# Mutating a minibinder against a bacterial nucleotidyl transferase domain protein

The target was a bacterial polymerase nucleotidyl transferase domain-containing protein, or possibly one domain of it: MLKTAYKETEHAELKEAVEKLVTEYGPIKKIILFGSQARGQVDSYSDTDLIVIKEMDKSFVARQASLPFLPLPADVFVYTPQEFELMQKNENPFIINALSSSRVLYPL

The starting design was a 73-residue minibinder: MRMTEEEFERLARLAREAAREIGIPESVADRYIEAWARGEARRMFSIILALLRRGLSDEEVRRNLVEFLEAKQ

The site centered on a target strand running from A74 to Y79, with acidic D47 and D75 at one end and a helix bearing F60, V61 and Q64 alongside. The binder laid its third helix across this surface, while its fourth helix met the target's F60 and V61.

All structures and binding outcomes here were predicted, not measured. Each variant was built on and compared with the baseline, meaning the best design up to that point.

1. With L49A, the binder was predicted to hold the target more loosely. L49, on the third helix, had rested against the target's F77, and the alanine variant found no reliable docking position. A lone methyl group probably covered too little of the aromatic ring.

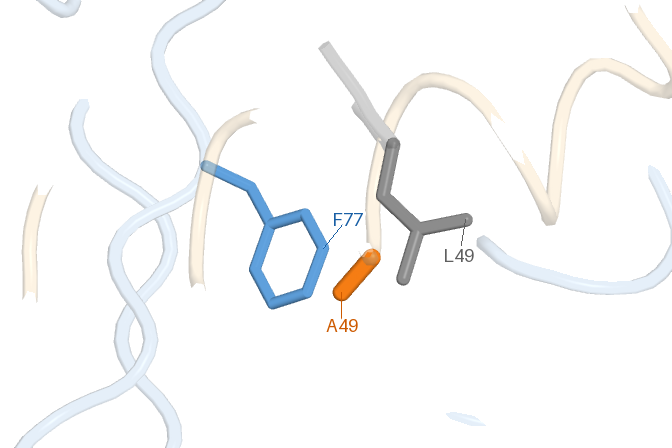
L49A beside target F77, with the old side chain in gray, the new one in orange and the target in blue. Each close-up shows one of several predicted models, with close polar atoms joined by dashes; a bond that most other predictions lack is treated as absent in the text.

2. Given S46Y, weaker binding was expected. The binder's S46 had sat against target D75 and hydrogen-bonded to the backbone of target V76. No convincing complex emerged with tyrosine, suggesting little room for a ring so near the strand.

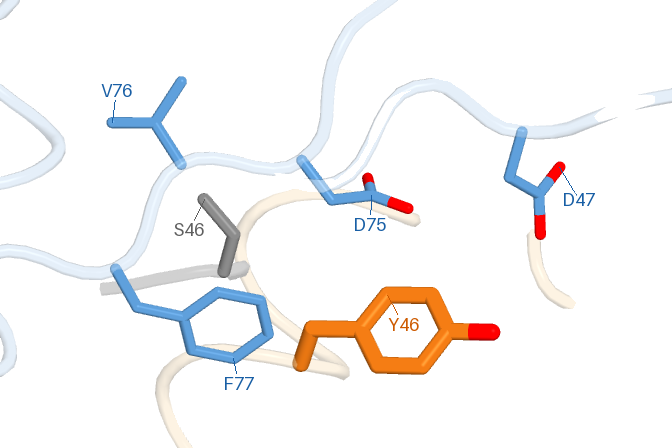
S46Y with target D47, D75, V76 and F77.

3. Together, S46Y and L51F made the modelled binder stick less tightly. L51 had touched the target's F60 and R63, and the double mutant's placement was uncertain. Since S46Y had already hurt alone, this said little about phenylalanine.

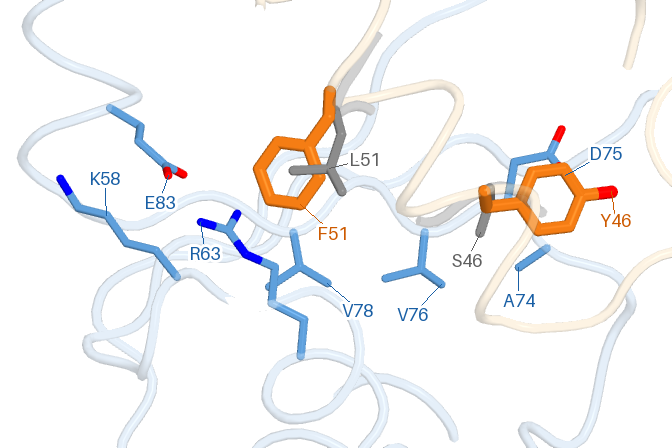
S46Y and L51F, laid onto the baseline pose, near target R63, D75 and V76.

4. The computed effect of R43S on binding was unfavorable. R43 had lain along the target's L67 and F69 and hydrogen-bonded to that loop's backbone. Serine gave no dependable pose, perhaps because it offered almost no nonpolar surface to the loop.

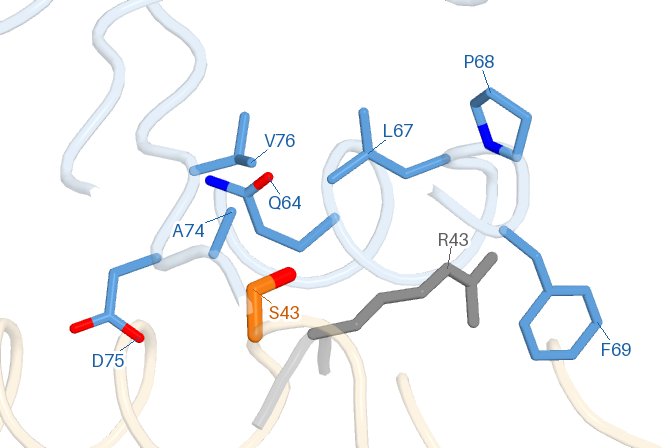
R43S with target Q64, L67, F69 and neighbors.

5. With A71Q in place, the binder was predicted to outbind the baseline by a wide margin, and it became the new baseline. On the fourth helix, alanine and glutamine alike only grazed the target's V61. The binder's E67 gained a hydrogen bond to target S59, but the contacts at position 71 did not explain so large a gain.

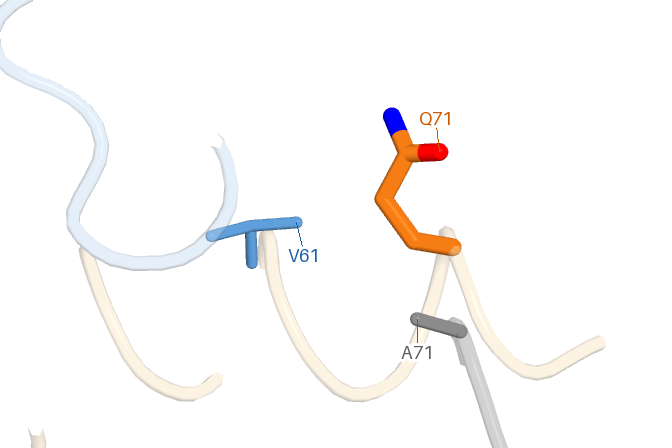
A71Q beside target V61.

6. Checked computationally, R42S with S46N looked like a major downgrade. R42 had formed salt bridges with the target's D47 and D75, while S46 had bonded to the target strand. The variant had no trustworthy pose, and the pairing left each mutation's share unclear.

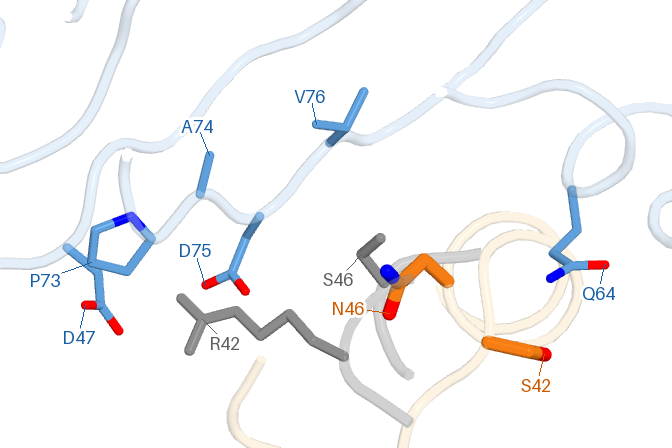
R42S and S46N, laid onto the baseline pose, near target D47, D75 and V76.

7. As for I47V with L51E, the prediction was looser binding. Valine kept the isoleucine's contacts with target F60, R63 and Q64 but lost V78, while glutamate replaced leucine against F60. Elsewhere, binder R54 and E67 gained contacts with target M87 and V61, and binder S46 lost target D75. Reduced nonpolar packing or a charge beside the ring could have caused the decline.

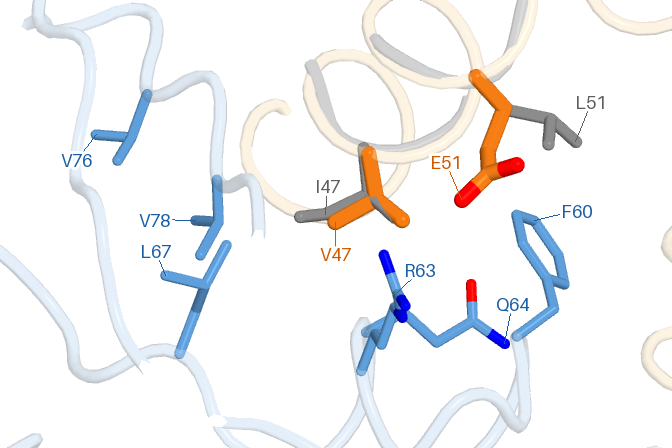
I47V and L51E with target F60, R63, Q64 and V78.

8. Given R43V and I47W, expected binding was about the same, so the baseline stayed. Valine still touched target L67 but gave up F69 and the hydrogen bonds to the Q64 and L67 backbone. Tryptophan kept the isoleucine's partners and added target M56, while binder S46 lost target D75. A gain at one position may have offset a loss at the other.

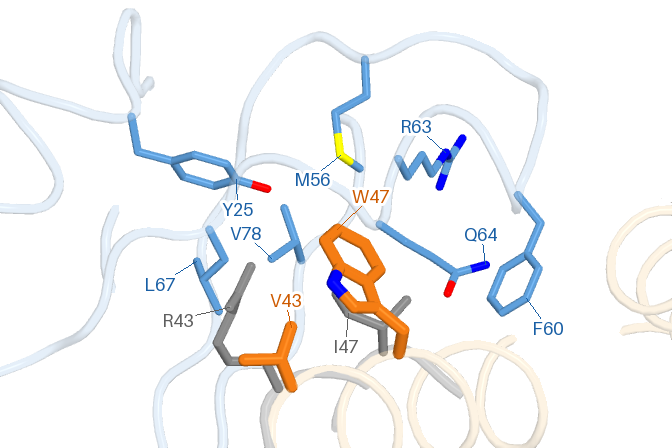
R43V and I47W with target M56, F60, Q64 and L67.

9. Put simply, R42S made the modelled binder stick far less tightly. Serine could not replace the salt bridges to target D47 and D75, and no reliable complex formed. This mutation was enough for a large loss without S46N, suggesting that the acidic pair needed a positive partner.

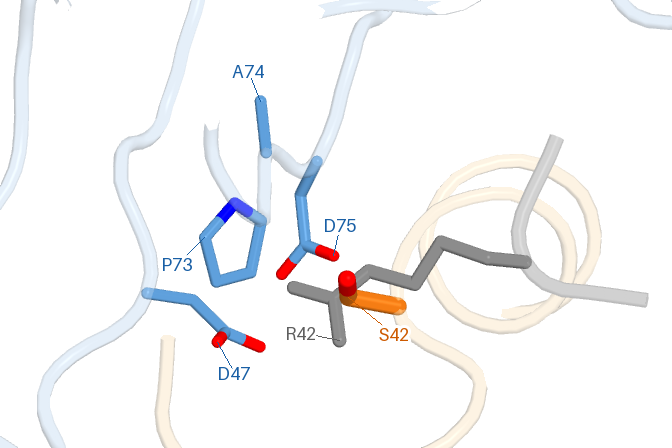
R42S with target D47, P73, A74 and D75.

10. The predicted effect of A50V was strongly unfavorable. A50 had nestled against the target's F77 and Y79, with its backbone hydrogen-bonded to Y79. Valine left the docking uncertain, probably because its branched side chain kept the helix from approaching as closely.

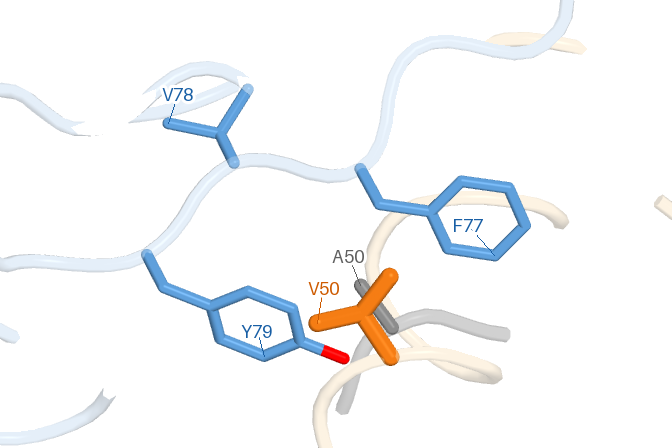
A50V, laid onto the baseline pose, near target F77, V78 and Y79.

11. With A50E in place, the modelled binder fell far short of the baseline. Again, alanine's fit against target F77 and Y79 gave way to an unreliable pose. Glutamate added charge as well as bulk, but the similar result with valine pointed to size as the shared problem.

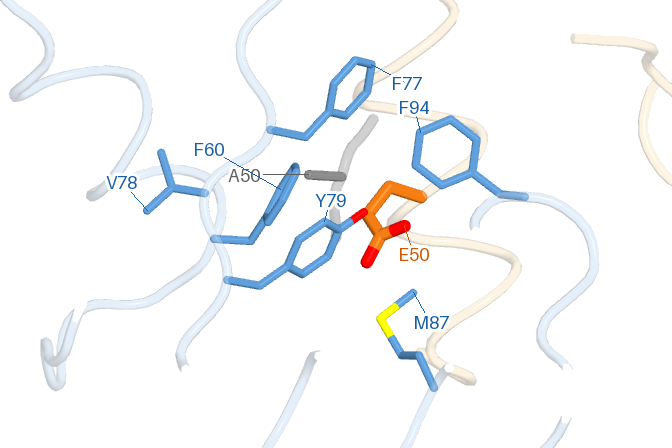
A50E with target F77, Y79, M87 and F94.

12. In silico, N64V looked like a severe downgrade. N64, on the fourth helix, had leaned on the target's F60, and the valine variant could not be placed with confidence. That contact alone did not explain the loss, though valine is less suited to helices than many residues and lacks asparagine's polar amide.

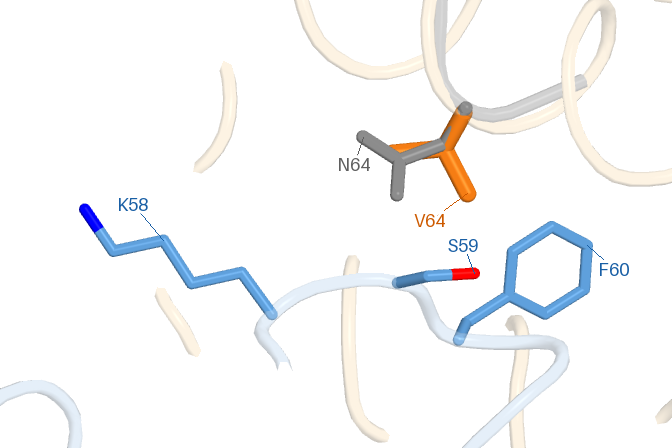
N64V, laid onto the baseline pose, near target K58, S59 and F60.

13. For R43K with I48R, the prediction was much looser binding. R43 had bonded to the backbone of target Q64 and L67, and I48 had touched target F60. No credible pose remained. Lysine's more limited hydrogen bonding or the new charge near the ring could have been responsible.

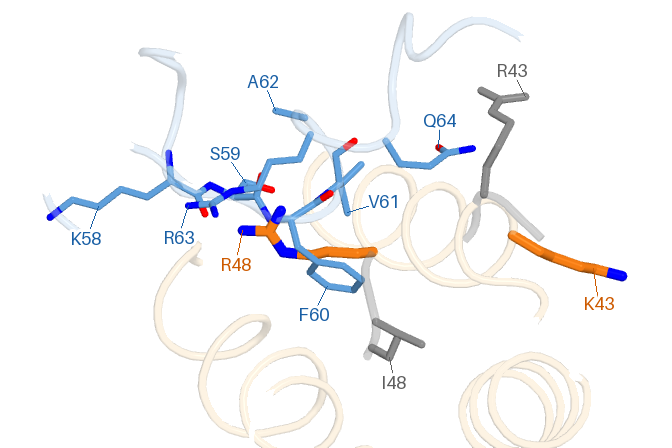
R43K and I48R, laid onto the baseline pose, near target F60, R63 and Q64.

14. Given S46L and R53Y, binding was expected to drop sharply. S46 had bonded to target V76, while R53 had rested on target F94 and bonded through its own backbone to target N92. The variant lacked a dependable pose. Crowding at position 46 would fit the S46Y result, but neither mutation was tested alone.

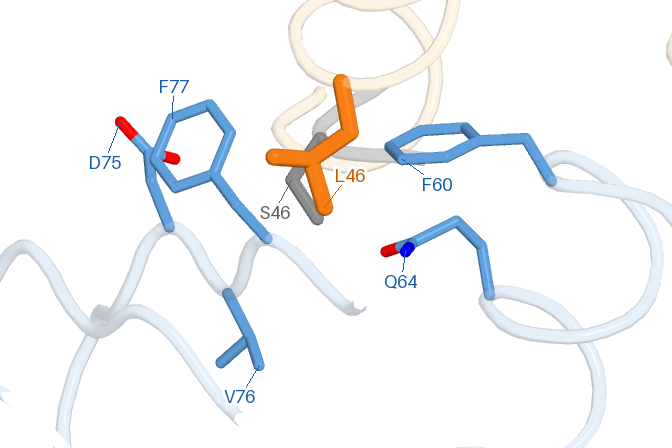
S46L with target D75, V76, F77 and neighbors.

15. In short, M1K and F68Y made the modelled binder stick far less tightly. M1 had touched the target's F34, D75 and F77, and F68 had met the target's F60 and V61. Both mutations added polarity at largely nonpolar contacts, so either might explain why no convincing complex appeared.

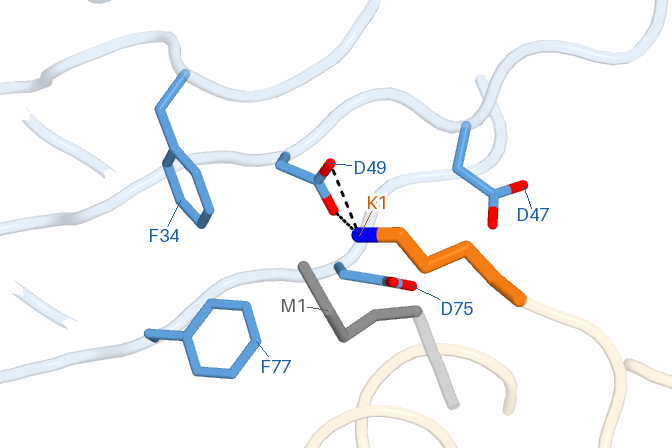
M1K with target F34, D47, D49, D75 and F77.

16. The computed effect of M1S with R54M was favorable, and both joined the baseline. Serine lost target F34 but kept F77 and the backbone hydrogen bond to D75, adding another to target D49. Methionine gave up a salt bridge to target E83, but removed a positive charge near target R63 and lay against target F60, Y79, E83 and M87. Elsewhere, binder I47 lost target R63, and binder I48 and F68 lost target F60. Less repulsion and more nonpolar packing at position 54 may have helped, though neither mutation could be credited separately.

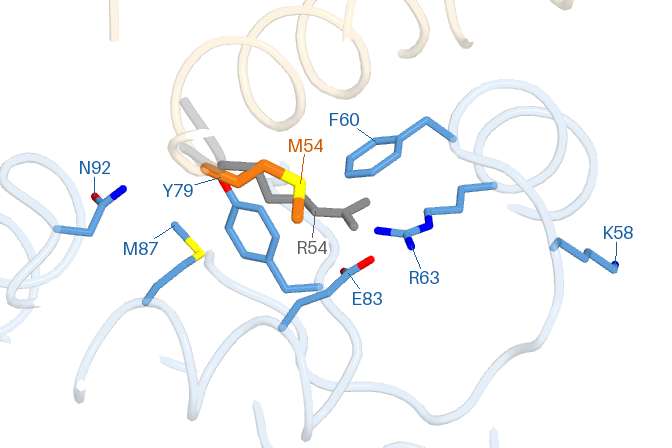
R54M with target F60, R63, Y79, E83 and M87.

17. With M44D in place, the binder was predicted to outbind the baseline, and the mutation was kept. Methionine had simply touched the target's Q64, whereas aspartate also hydrogen-bonded to it, plausibly a better match for a polar amide. The binder's F68 also regained target F60 and reached Q64.

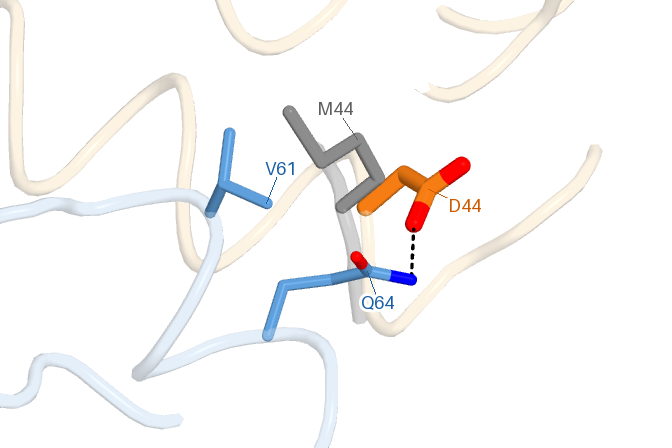
M44D with target V61 and Q64.

The best design carried M1S, M44D, R54M and A71Q, and was predicted to bind far better than the start, with a confidently modelled interface: SRMTEEEFERLARLAREAAREIGIPESVADRYIEAWARGEARRDFSIILALLRMGLSDEEVRRNLVEFLEQKQ

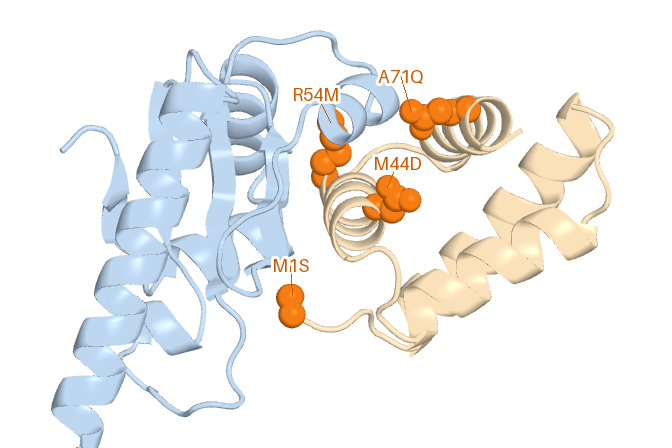
The final complex, with the target in pale blue, the binder in pale orange and the side chains changed from the start as orange spheres.

Overall, the predictions favored a third helix fitted closely to the target strand. On the binder, that meant arginine at 42 for the target's D47 and D75, a small serine at 46 for the strand backbone, leucine at 49 for target F77, and alanine at 50 against target F77 and Y79. Binder R43 held the target's L67 loop, while binder I47, L51, N64 and F68 surrounded target F60.

Around that core, the predictions preferred a binder with a hydrogen-bonding aspartate at 44, glutamine at 71, and serine at 1 paired with methionine at 54. They argued against bulk at 46 or 50, serine at 42 or 43, alanine at 49 and valine at 64. New charges beside the target's F60 also looked risky, although that evidence came only from paired mutations.